# Minibinder variants against ATP synthase subunit delta

Target, ATP synthase subunit delta from Pseudomonadota: MQENTTLARPYAVAAFEQARDEGKLKDWSAMLRVLSQVVSDPQMQIILDNPRLNSKTLMDIVFDVCGNYLSDYGKNFVKVLVNTRRLTLASHIYVLFEEKRMNAEGIAEVEVVSAYLLEPAQQQKIADAMGKRLGKKIEISTRIDKSLIGGAVIRAGDSVIDASIRGRLKHLGSTLAE

Starting minibinder, 69 residues: SEALKRREAELEEELKELLKQKPGESDAAYGRKVMAVASQLMKVAKQLGDPAANQRYFETFMQALEAAL

The two are predicted to dock like this:
């Protein structure tokens, strides 16, 4: 895990510098997201694990699957990954690229974990409050965790607001009456 | 459901008690308690099919969040 992140870092730096020089950080983010999804697919994993598959055949497969989402520079980046046998690191490269992109664009990612799906307007109000506090643009994501007894957890980088309840309320007498 | 309505009433009473105990200054533990009860009420309101109540509890949740920030 740590070893894969270390191996991925030079490729993430290279992709970021290329994207910055082009002024296309978001386009590169989208390309790397698609590549990460393709590499993570179970059928693609079988192909990547085949030691008899040469680089040209692998490139042809990858470009057949996702070449329409790749710019010329994106295709060259994939060629480098295939030729250096680092295509399997695509998900690690994407994560590291996103960290650099968000830092460069002044974006904080905020995750809200709750027991039920928040309405879009509610999500936006949380994002606005967090953006005002952090002085940054917010990209909010939500995740449902039905195992939460109650409450919500808001994560912003290393900061966590844990508003979950850990068994304190009188509770579940009503569910026992069923 | 009657069980859900009873749960809502219990949580509302707890919320009222918390709001009376407001410490008057920033207290992260207090703010998290208000947010936690408000978000539970939001869940119960959703289960009861009461979007107006869900929104009222969300406003309480937001007030606690903004005060805690």
């Amino acid at each position: 895990m740590q070893e894969n992140t270390t191996l991925a870092r030079p490729y993430a730096v290279a992709a970021f510098e290329q994207a910055r020089d082009e002024g296309k950080l978001k386009d590169w983010s989208a390309m790397l997201r698609v590549l990460s999804q393709v590499v993570s697919d179970p059928q693609m994993q079988i192909i990547l694990d085949n030691p008899r598959l040469n680089s040209k055949t692998l490139m042809d497969i990858v470009f057949d699957v996702c070449g329409n989402y790749l710019s010329d520079y994106g295709k060259n980046f994939v060629k480098v990954l295939v030729n250096t046998r680092r295509l399997t690191l695509a998900s690690h490269i994407y994560v590291l690229f996103e960290e650099k992109r968000m830092n460069a664009e002044g974006i904080a990612e905020v995750e809200v974990v709750s027991a039920y799906l928040l309405e879009p307007a509610q999500q936006q109000k949380i994002a606005d409050a967090m953006g005002k506090r952090l002085g940054k643009k917010i990209e909010i994501s939500t995740r449902i965790d039905k195992s939460l007894i109650g409450g919500a957890v808001i994560r912003a980088g290393d900061s966590v607001i844990d508003a979950s309840i850990r068994g304190r309320l009188k509770h579940l007498g009503s569910t026992l009456a069923e | 459901s009657e069980a859900l309505k009873r749960r809502e009433a219990e949580l509302e009473e707890e919320l009222k008690e918390l709001l009376k105990q407001k410490p008057g200054e920033s207290d992260a533990a207090y703010g998290r308690k208000v947010m936690a009860v408000a978000s539970q009420l939001m869940k119960v309101a959703k289960q009861l099919g009461d979007p107006a109540a869900n929104q009222r509890y969300f406003e309480t949740f937001m007030q606690a969040l903004e005060a805690a920030l």

The site comprised a target loop around Tyr116, a helix running through Gln122 to Arg133, and a surface formed by Gly151, the strand residues Ile154, Ile161 and Ala163, and neighbouring Ile165. The binder faced it with helices 2 and 3. Below, residues numbered up to 69 are the binder's, and all higher numbers are the target's.

Binding was never measured, and every structure and outcome here was computed. Each step was compared with the parent, meaning the best design up to that point.

## The surface around target Ile165

Step 1 combined p.Ala36Trp and p.Met62Leu. Binder Ala36 had rested on target Ala163, and Met62 on Lys125 and Ile126. In the presence of both mutations, predicted binding appeared essentially unaffected. Trp36 extended to Ser164 and Ile165, and Leu62 kept the methionine's partners, but Gln40 lost Ile165 and Leu69 lost Ala129. Gains and losses may have cancelled. The starting design remained the parent.

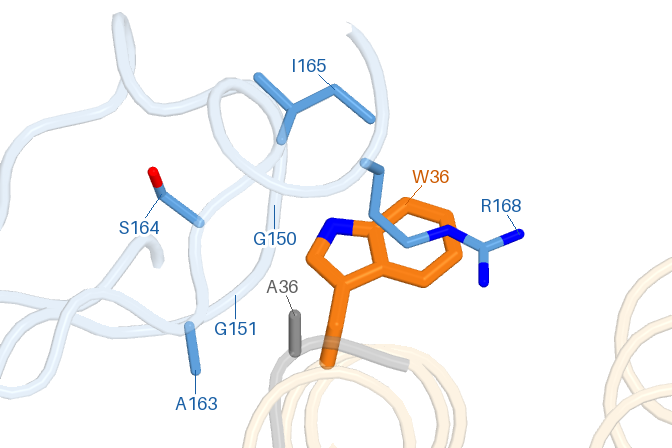
Close-up of p.Ala36Trp near target Ala163, Ser164 and Ile165, with the old side chain gray, the new one orange and target residues blue. Dashes in these pictures mark polar contacts in a single prediction; the text goes by what most predictions agree on, which may be fewer bonds.

Step 2 introduced p.Arg7Leu and p.Lys33Trp. Arg7, in helix 1, had grazed target Leu169, while Lys33 had no lasting contact. The computed call for this pair was that binding was flat. Leu7 made no stable contact, whereas Trp33 lay against Ile165, Arg168 and Leu172. Covering this edge of the site apparently added little, and neither mutation was kept.

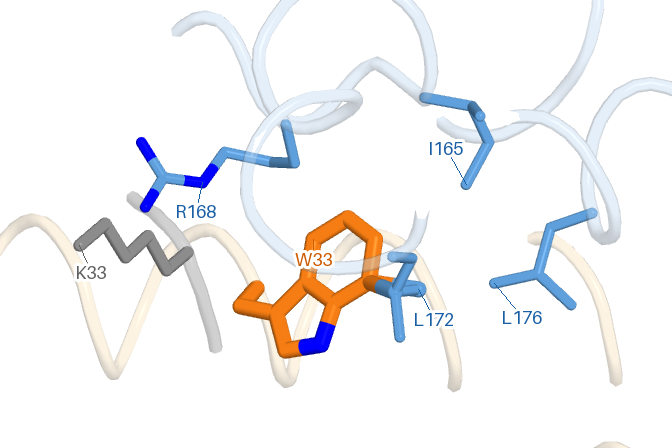
Close-up of p.Lys33Trp with target Ile165, Arg168, Leu172 and Leu176.

## The target helix and adjoining strands

Step 3 paired p.Gln55Met with p.Phe58Glu. Gln55 had brushed target Gln122 and Lys125, and Phe58 had sat against both of these and Ile126. What happened to predicted binding was that it fell sharply, so the parent stayed. The variant could not be placed reliably on the target. A carboxylate replacing an aromatic ring beside Ile126 was the likelier cause, although the mutations were not tested separately.

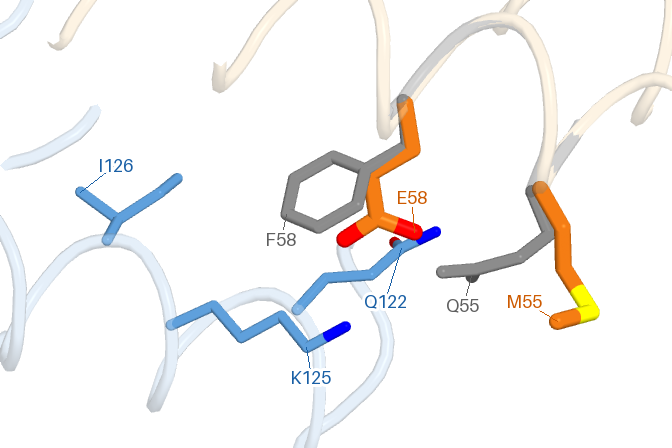
The p.Phe58Glu and p.Gln55Met variant laid onto the parent's pose, beside target Gln122, Lys125 and Ile126.

Step 4 made p.Val37Met and p.Phe61Trp. Val37 had no regular target partner, and Phe61 only just reached Ile126, Ala152 and Ile154. With these mutations, the binder was predicted to bind less avidly, and both were dropped. Its position on the target became uncertain. The larger indole may have crowded the interface, but an effect of Met37 could not be excluded.

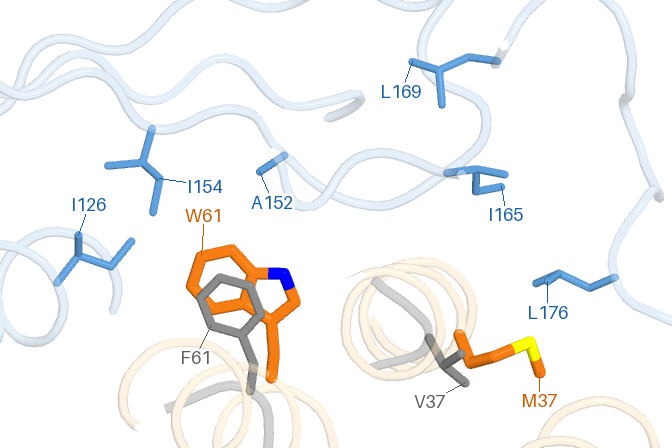
Close-up of p.Phe61Trp and p.Val37Met with target Ile126, Ala152, Ile154 and Ile165.

Step 5 tried p.Met35Arg and p.Gln40Asn. Met35 had covered target Ile161 and Ala163, while Gln40 met Gly150 and Ile165. In the presence of this pair, modelled binding appeared greatly diminished, and the parent was retained. No dependable bound arrangement emerged. Burying arginine's charge against a nonpolar strand surface was probably costly, and shortening residue 40 may have contributed.

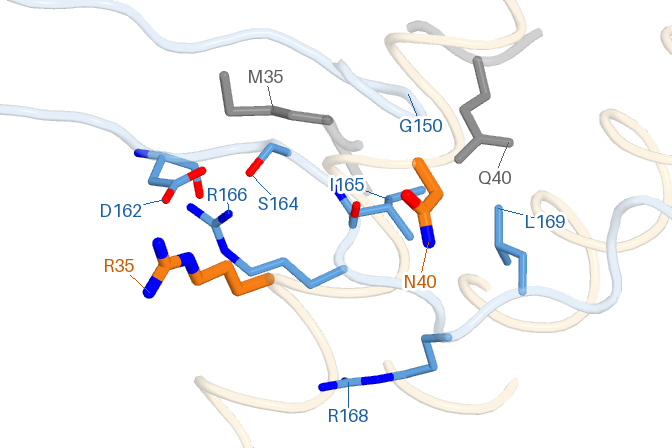
The p.Met35Arg and p.Gln40Asn variant overlaid on the parent's pose, near target Gly150, Asp162, Ile165 and Arg168.

## The Tyr116 loop and the strand surface

Step 6 was the single mutation p.Lys43His. Lys43 had leaned on target Ala115 and Tyr116. Here the computed call was that binding was up, and the variant became the parent. His43 touched only Tyr116, and binder Ser39 lost its hydrogen bond to the Gly151 backbone, so the contacts did not explain the gain. A compact, mostly neutral side chain may have suited the tyrosine better than a flexible, charged one.

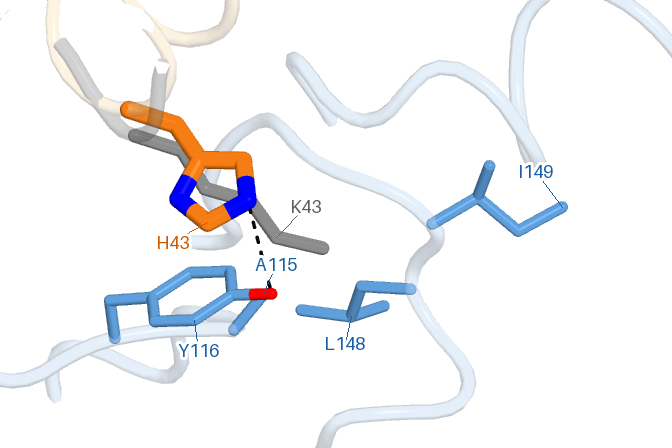
Close-up of p.Lys43His with target Ala115, Tyr116, Leu148 and Ile149.

Step 7 combined p.Leu65Phe and p.Glu66Asp. Leu65 had contacted target Ile154, and Glu66 had skimmed Ala129. What happened to modelled binding was that it stayed put, as did the parent. Phe65 spread across Ile126, Ala129, Met130, Ile154 and Ile161, while Asp66 remained marginal. This hydrophobic patch seemed to have room for a ring without needing one.

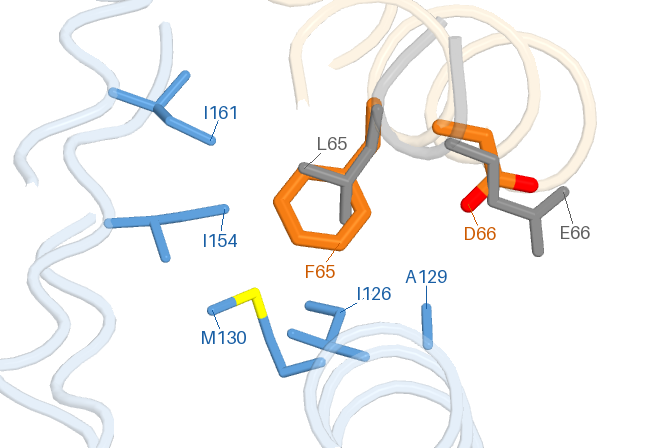
Close-up of p.Leu65Phe and p.Glu66Asp with target Ile126, Ala129, Met130, Ile154 and Ile161.

Step 8 introduced p.Ala36Met and p.Asn54Thr. In this parent, Ala36 touched target Ala163 and Arg168, and Asn54 hydrogen-bonded to Gln122. With both changes, the binder was expected to bind much as before, and neither was kept. Met36 added Ser164 and Ile165, and Arg32 gained Asp162 and Ala163. However, Thr54 lacked the hydrogen bond, Leu69 left Ala129, and Lys33 came near the similarly positive Arg168. These effects may have offset one another.

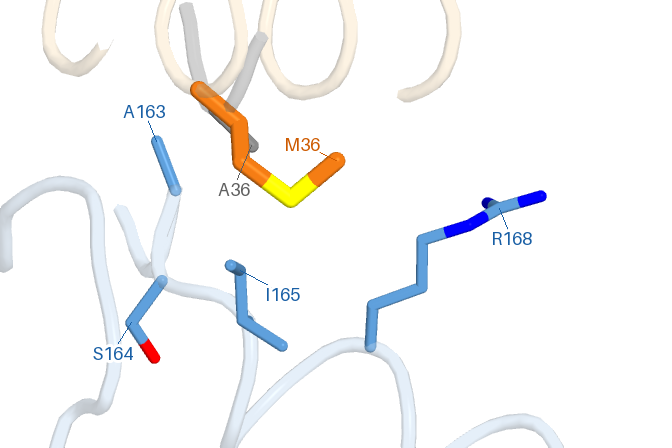
Close-up of p.Ala36Met with target Ala163, Ser164, Ile165 and Arg168.

Step 9 made p.Met35Glu and p.Leu65Glu. Met35 had lain on target Ile161 and Ala163, and Leu65 on Ile154. In the presence of the two glutamates, predicted binding appeared severely diminished, and the variant was discarded. It had no reliable placement, probably because these nonpolar residues offered nothing to replace the water a carboxylate sheds on burial.

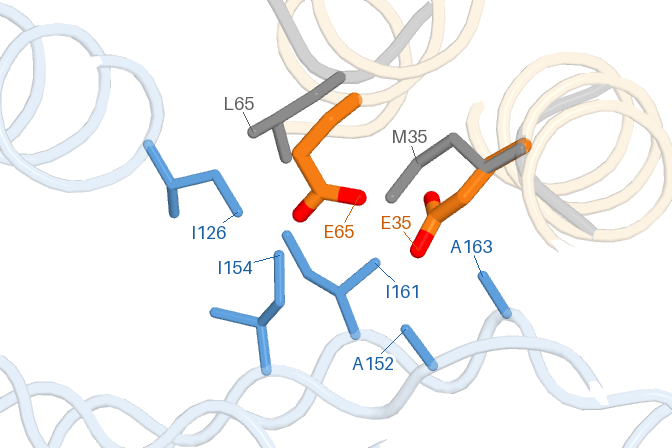
The p.Met35Glu and p.Leu65Glu variant laid onto the parent's pose, facing target Ile154, Ile161 and Ala163.

Step 10 paired p.Ala36Met with p.His43Val. Ala36 had met target Ala163 and Arg168, and His43 had met Tyr116. The call for this pair was that predicted binding was flat, leaving the parent unchanged. Met36 again added Ser164 and Ile165, and Val43 stayed on Tyr116. This suggested that position 43 did not require a ring, unless Met36 masked a loss.

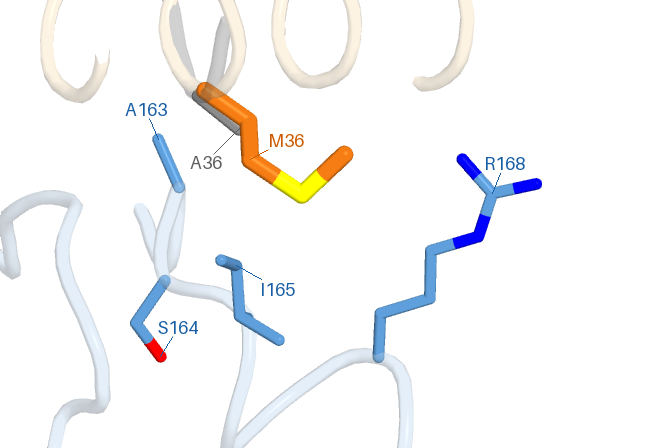
Target Ala163, Ser164, Ile165 and Arg168 around the binder mutation p.Ala36Met.

## Target Arg168 and the loops facing helix 2

Step 11 tested p.Glu14Gln alone. Glu14, in helix 1, had formed a salt bridge with target Arg168. What happened to computed binding was that it held level, and Glu14 was retained. Gln14 had no persistent contact, so the bridge apparently contributed little, as is common for ion pairs exposed to water.

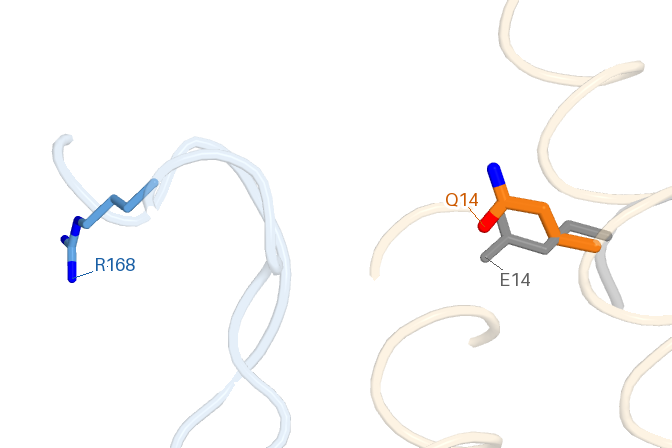
Close-up of p.Glu14Gln with target Arg168.

Step 12 combined p.Arg32Pro and p.Ser39His. Arg32 had rested against target Ile161, and Ser39 against Gly151. With these mutations, the binder was predicted to bind more avidly, and both passed into the new parent. Pro32 sat on Ala163. His39 contacted Tyr116, Leu118 and Gly151 and hydrogen-bonded to the Tyr116 backbone. Elsewhere, Phe61 settled onto Ile126 and Ala36 drew away from Ala163. Histidine plausibly bridged loops that serine was too short to span, though proline may also have helped by stiffening the binder.

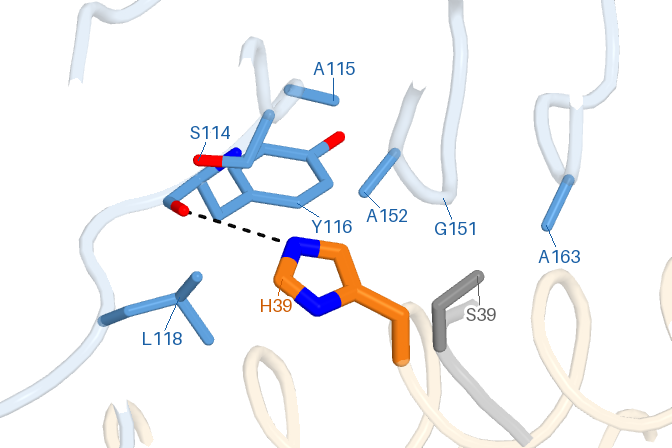
Close-up of p.Ser39His with target Ser114, Tyr116, Leu118 and Gly151.

## The patch around target Ile126, Ile154 and Ile161

Step 13 tried p.Leu18Phe and p.Leu65Asp. Leu18 had no consistent target contact, while Leu65 now touched Ile126 and Ile154. In the presence of this pair, computed binding appeared much diminished, and the parent stood. The bound position was no longer well defined. As in step 9, an acid at position 65 was the likely problem, although Phe18 could have disturbed the binder's own fold.

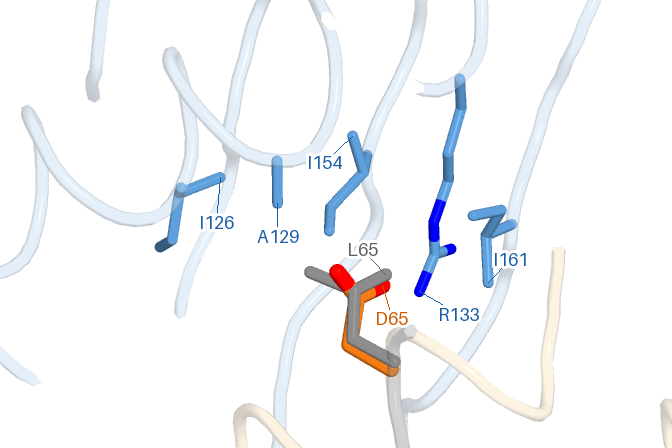
Close-up of p.Leu65Asp with target Ile126, Ala129, Arg133, Ile154 and Ile161.

Step 14 brought together p.Ala36Met and p.Ala64Gly. Ala36 was by now only loosely in touch with target Gly151, Ala163, Ser164 and Ile165, and Ala64 had no stable partner. The computed call was that binding was up, and this variant became the parent. Met36 lay across Ala163, Ser164, Ile165 and Arg168, and Ala68 reached Ile161, while Gly64 stayed off the target. His39 left Leu118 and exchanged its Tyr116 hydrogen bond for bonds to Ser114 and the Gly151 backbone. The Glu14 salt bridge disappeared.

Met36 had made the same contacts in steps 8 and 10 without a net gain. The benefit may therefore have depended on Pro32 and His39, on Gly64, or on leaving out the earlier companion mutations.

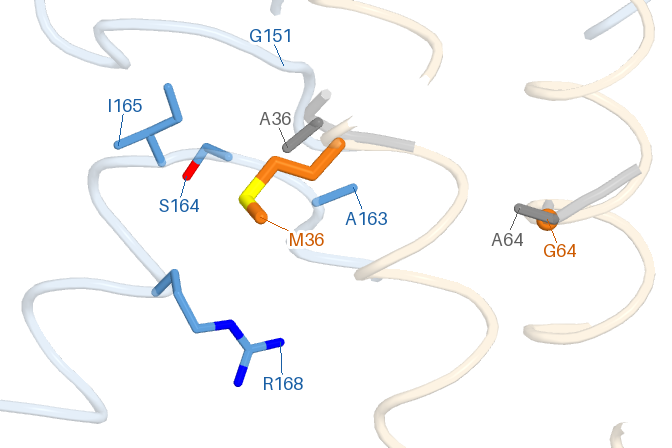
Close-up of p.Ala36Met and p.Ala64Gly with target Gly151, Ala163, Ser164, Ile165 and Arg168.

Step 15 made p.Phe61Tyr and p.Ala68Ile. Phe61 had contacted target Ile126, and Ala68 had contacted Ile161. What happened to predicted binding was that it dropped steeply, and neither mutation was kept. Both new residues retained those partners, and Leu69 traded Ile161 for Ala129, which hardly explained so large a loss. A buried hydroxyl at position 61 or crowding at 68 was a possible cause.

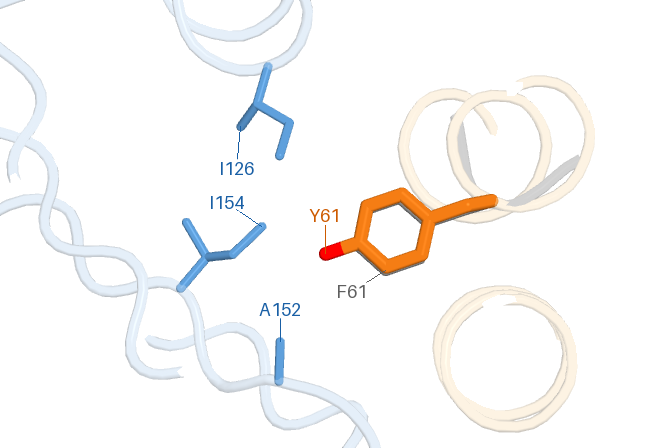
Close-up of p.Phe61Tyr with target Ile126, Ala152 and Ile154.

## The whole interface

The best design came from step 14 and carried p.Arg32Pro, p.Ala36Met, p.Ser39His, p.Lys43His and p.Ala64Gly. Its predicted binding was far better than that of the starting design, and its interface was modelled with confidence.

Its sequence: SEALKRREAELEEELKELLKQKPGESDAAYGPKVMMVAHQLMHVAKQLGDPAANQRYFETFMQGLEAAL

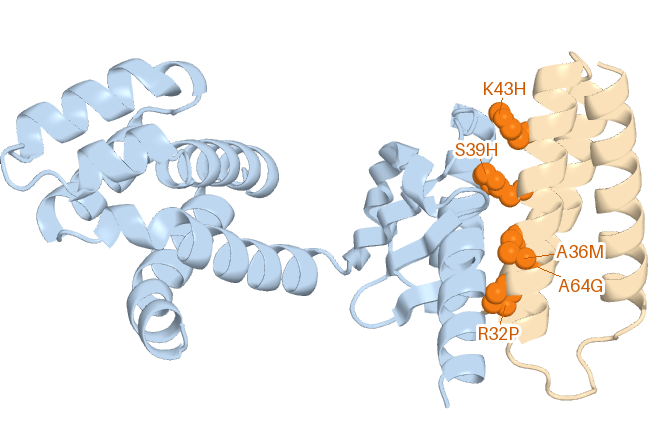
The whole final complex, with the target pale blue, the binder pale orange and side chains that differ from the start as orange spheres.

The predictions favored a nonpolar centre, with binder Met35 on target Ile161 and Ala163, Phe58, Phe61 and Met62 around Ile126, and leucine or phenylalanine at 65 on Ile154. Along helix 2, they favored histidine at 39 to hydrogen-bond with the target, together with Pro32, and a compact, largely uncharged residue at 43 beside Tyr116. Methionine at 36 was favored in that background together with Gly64. At the rim, the best design kept Lys46 paired with Glu119, Asn54 bonded to Gln122, and Leu69 against Met130, Arg133 and Ile161, although none was tested alone.

The main thing to avoid was charge at 35, 58 or 65, since every variant carrying it was predicted to bind far worse. Enlarging Phe61 or Ala68 also accompanied predicted losses, always within paired mutations. Extra contact from tryptophan at 33 or 36 brought no evident advantage.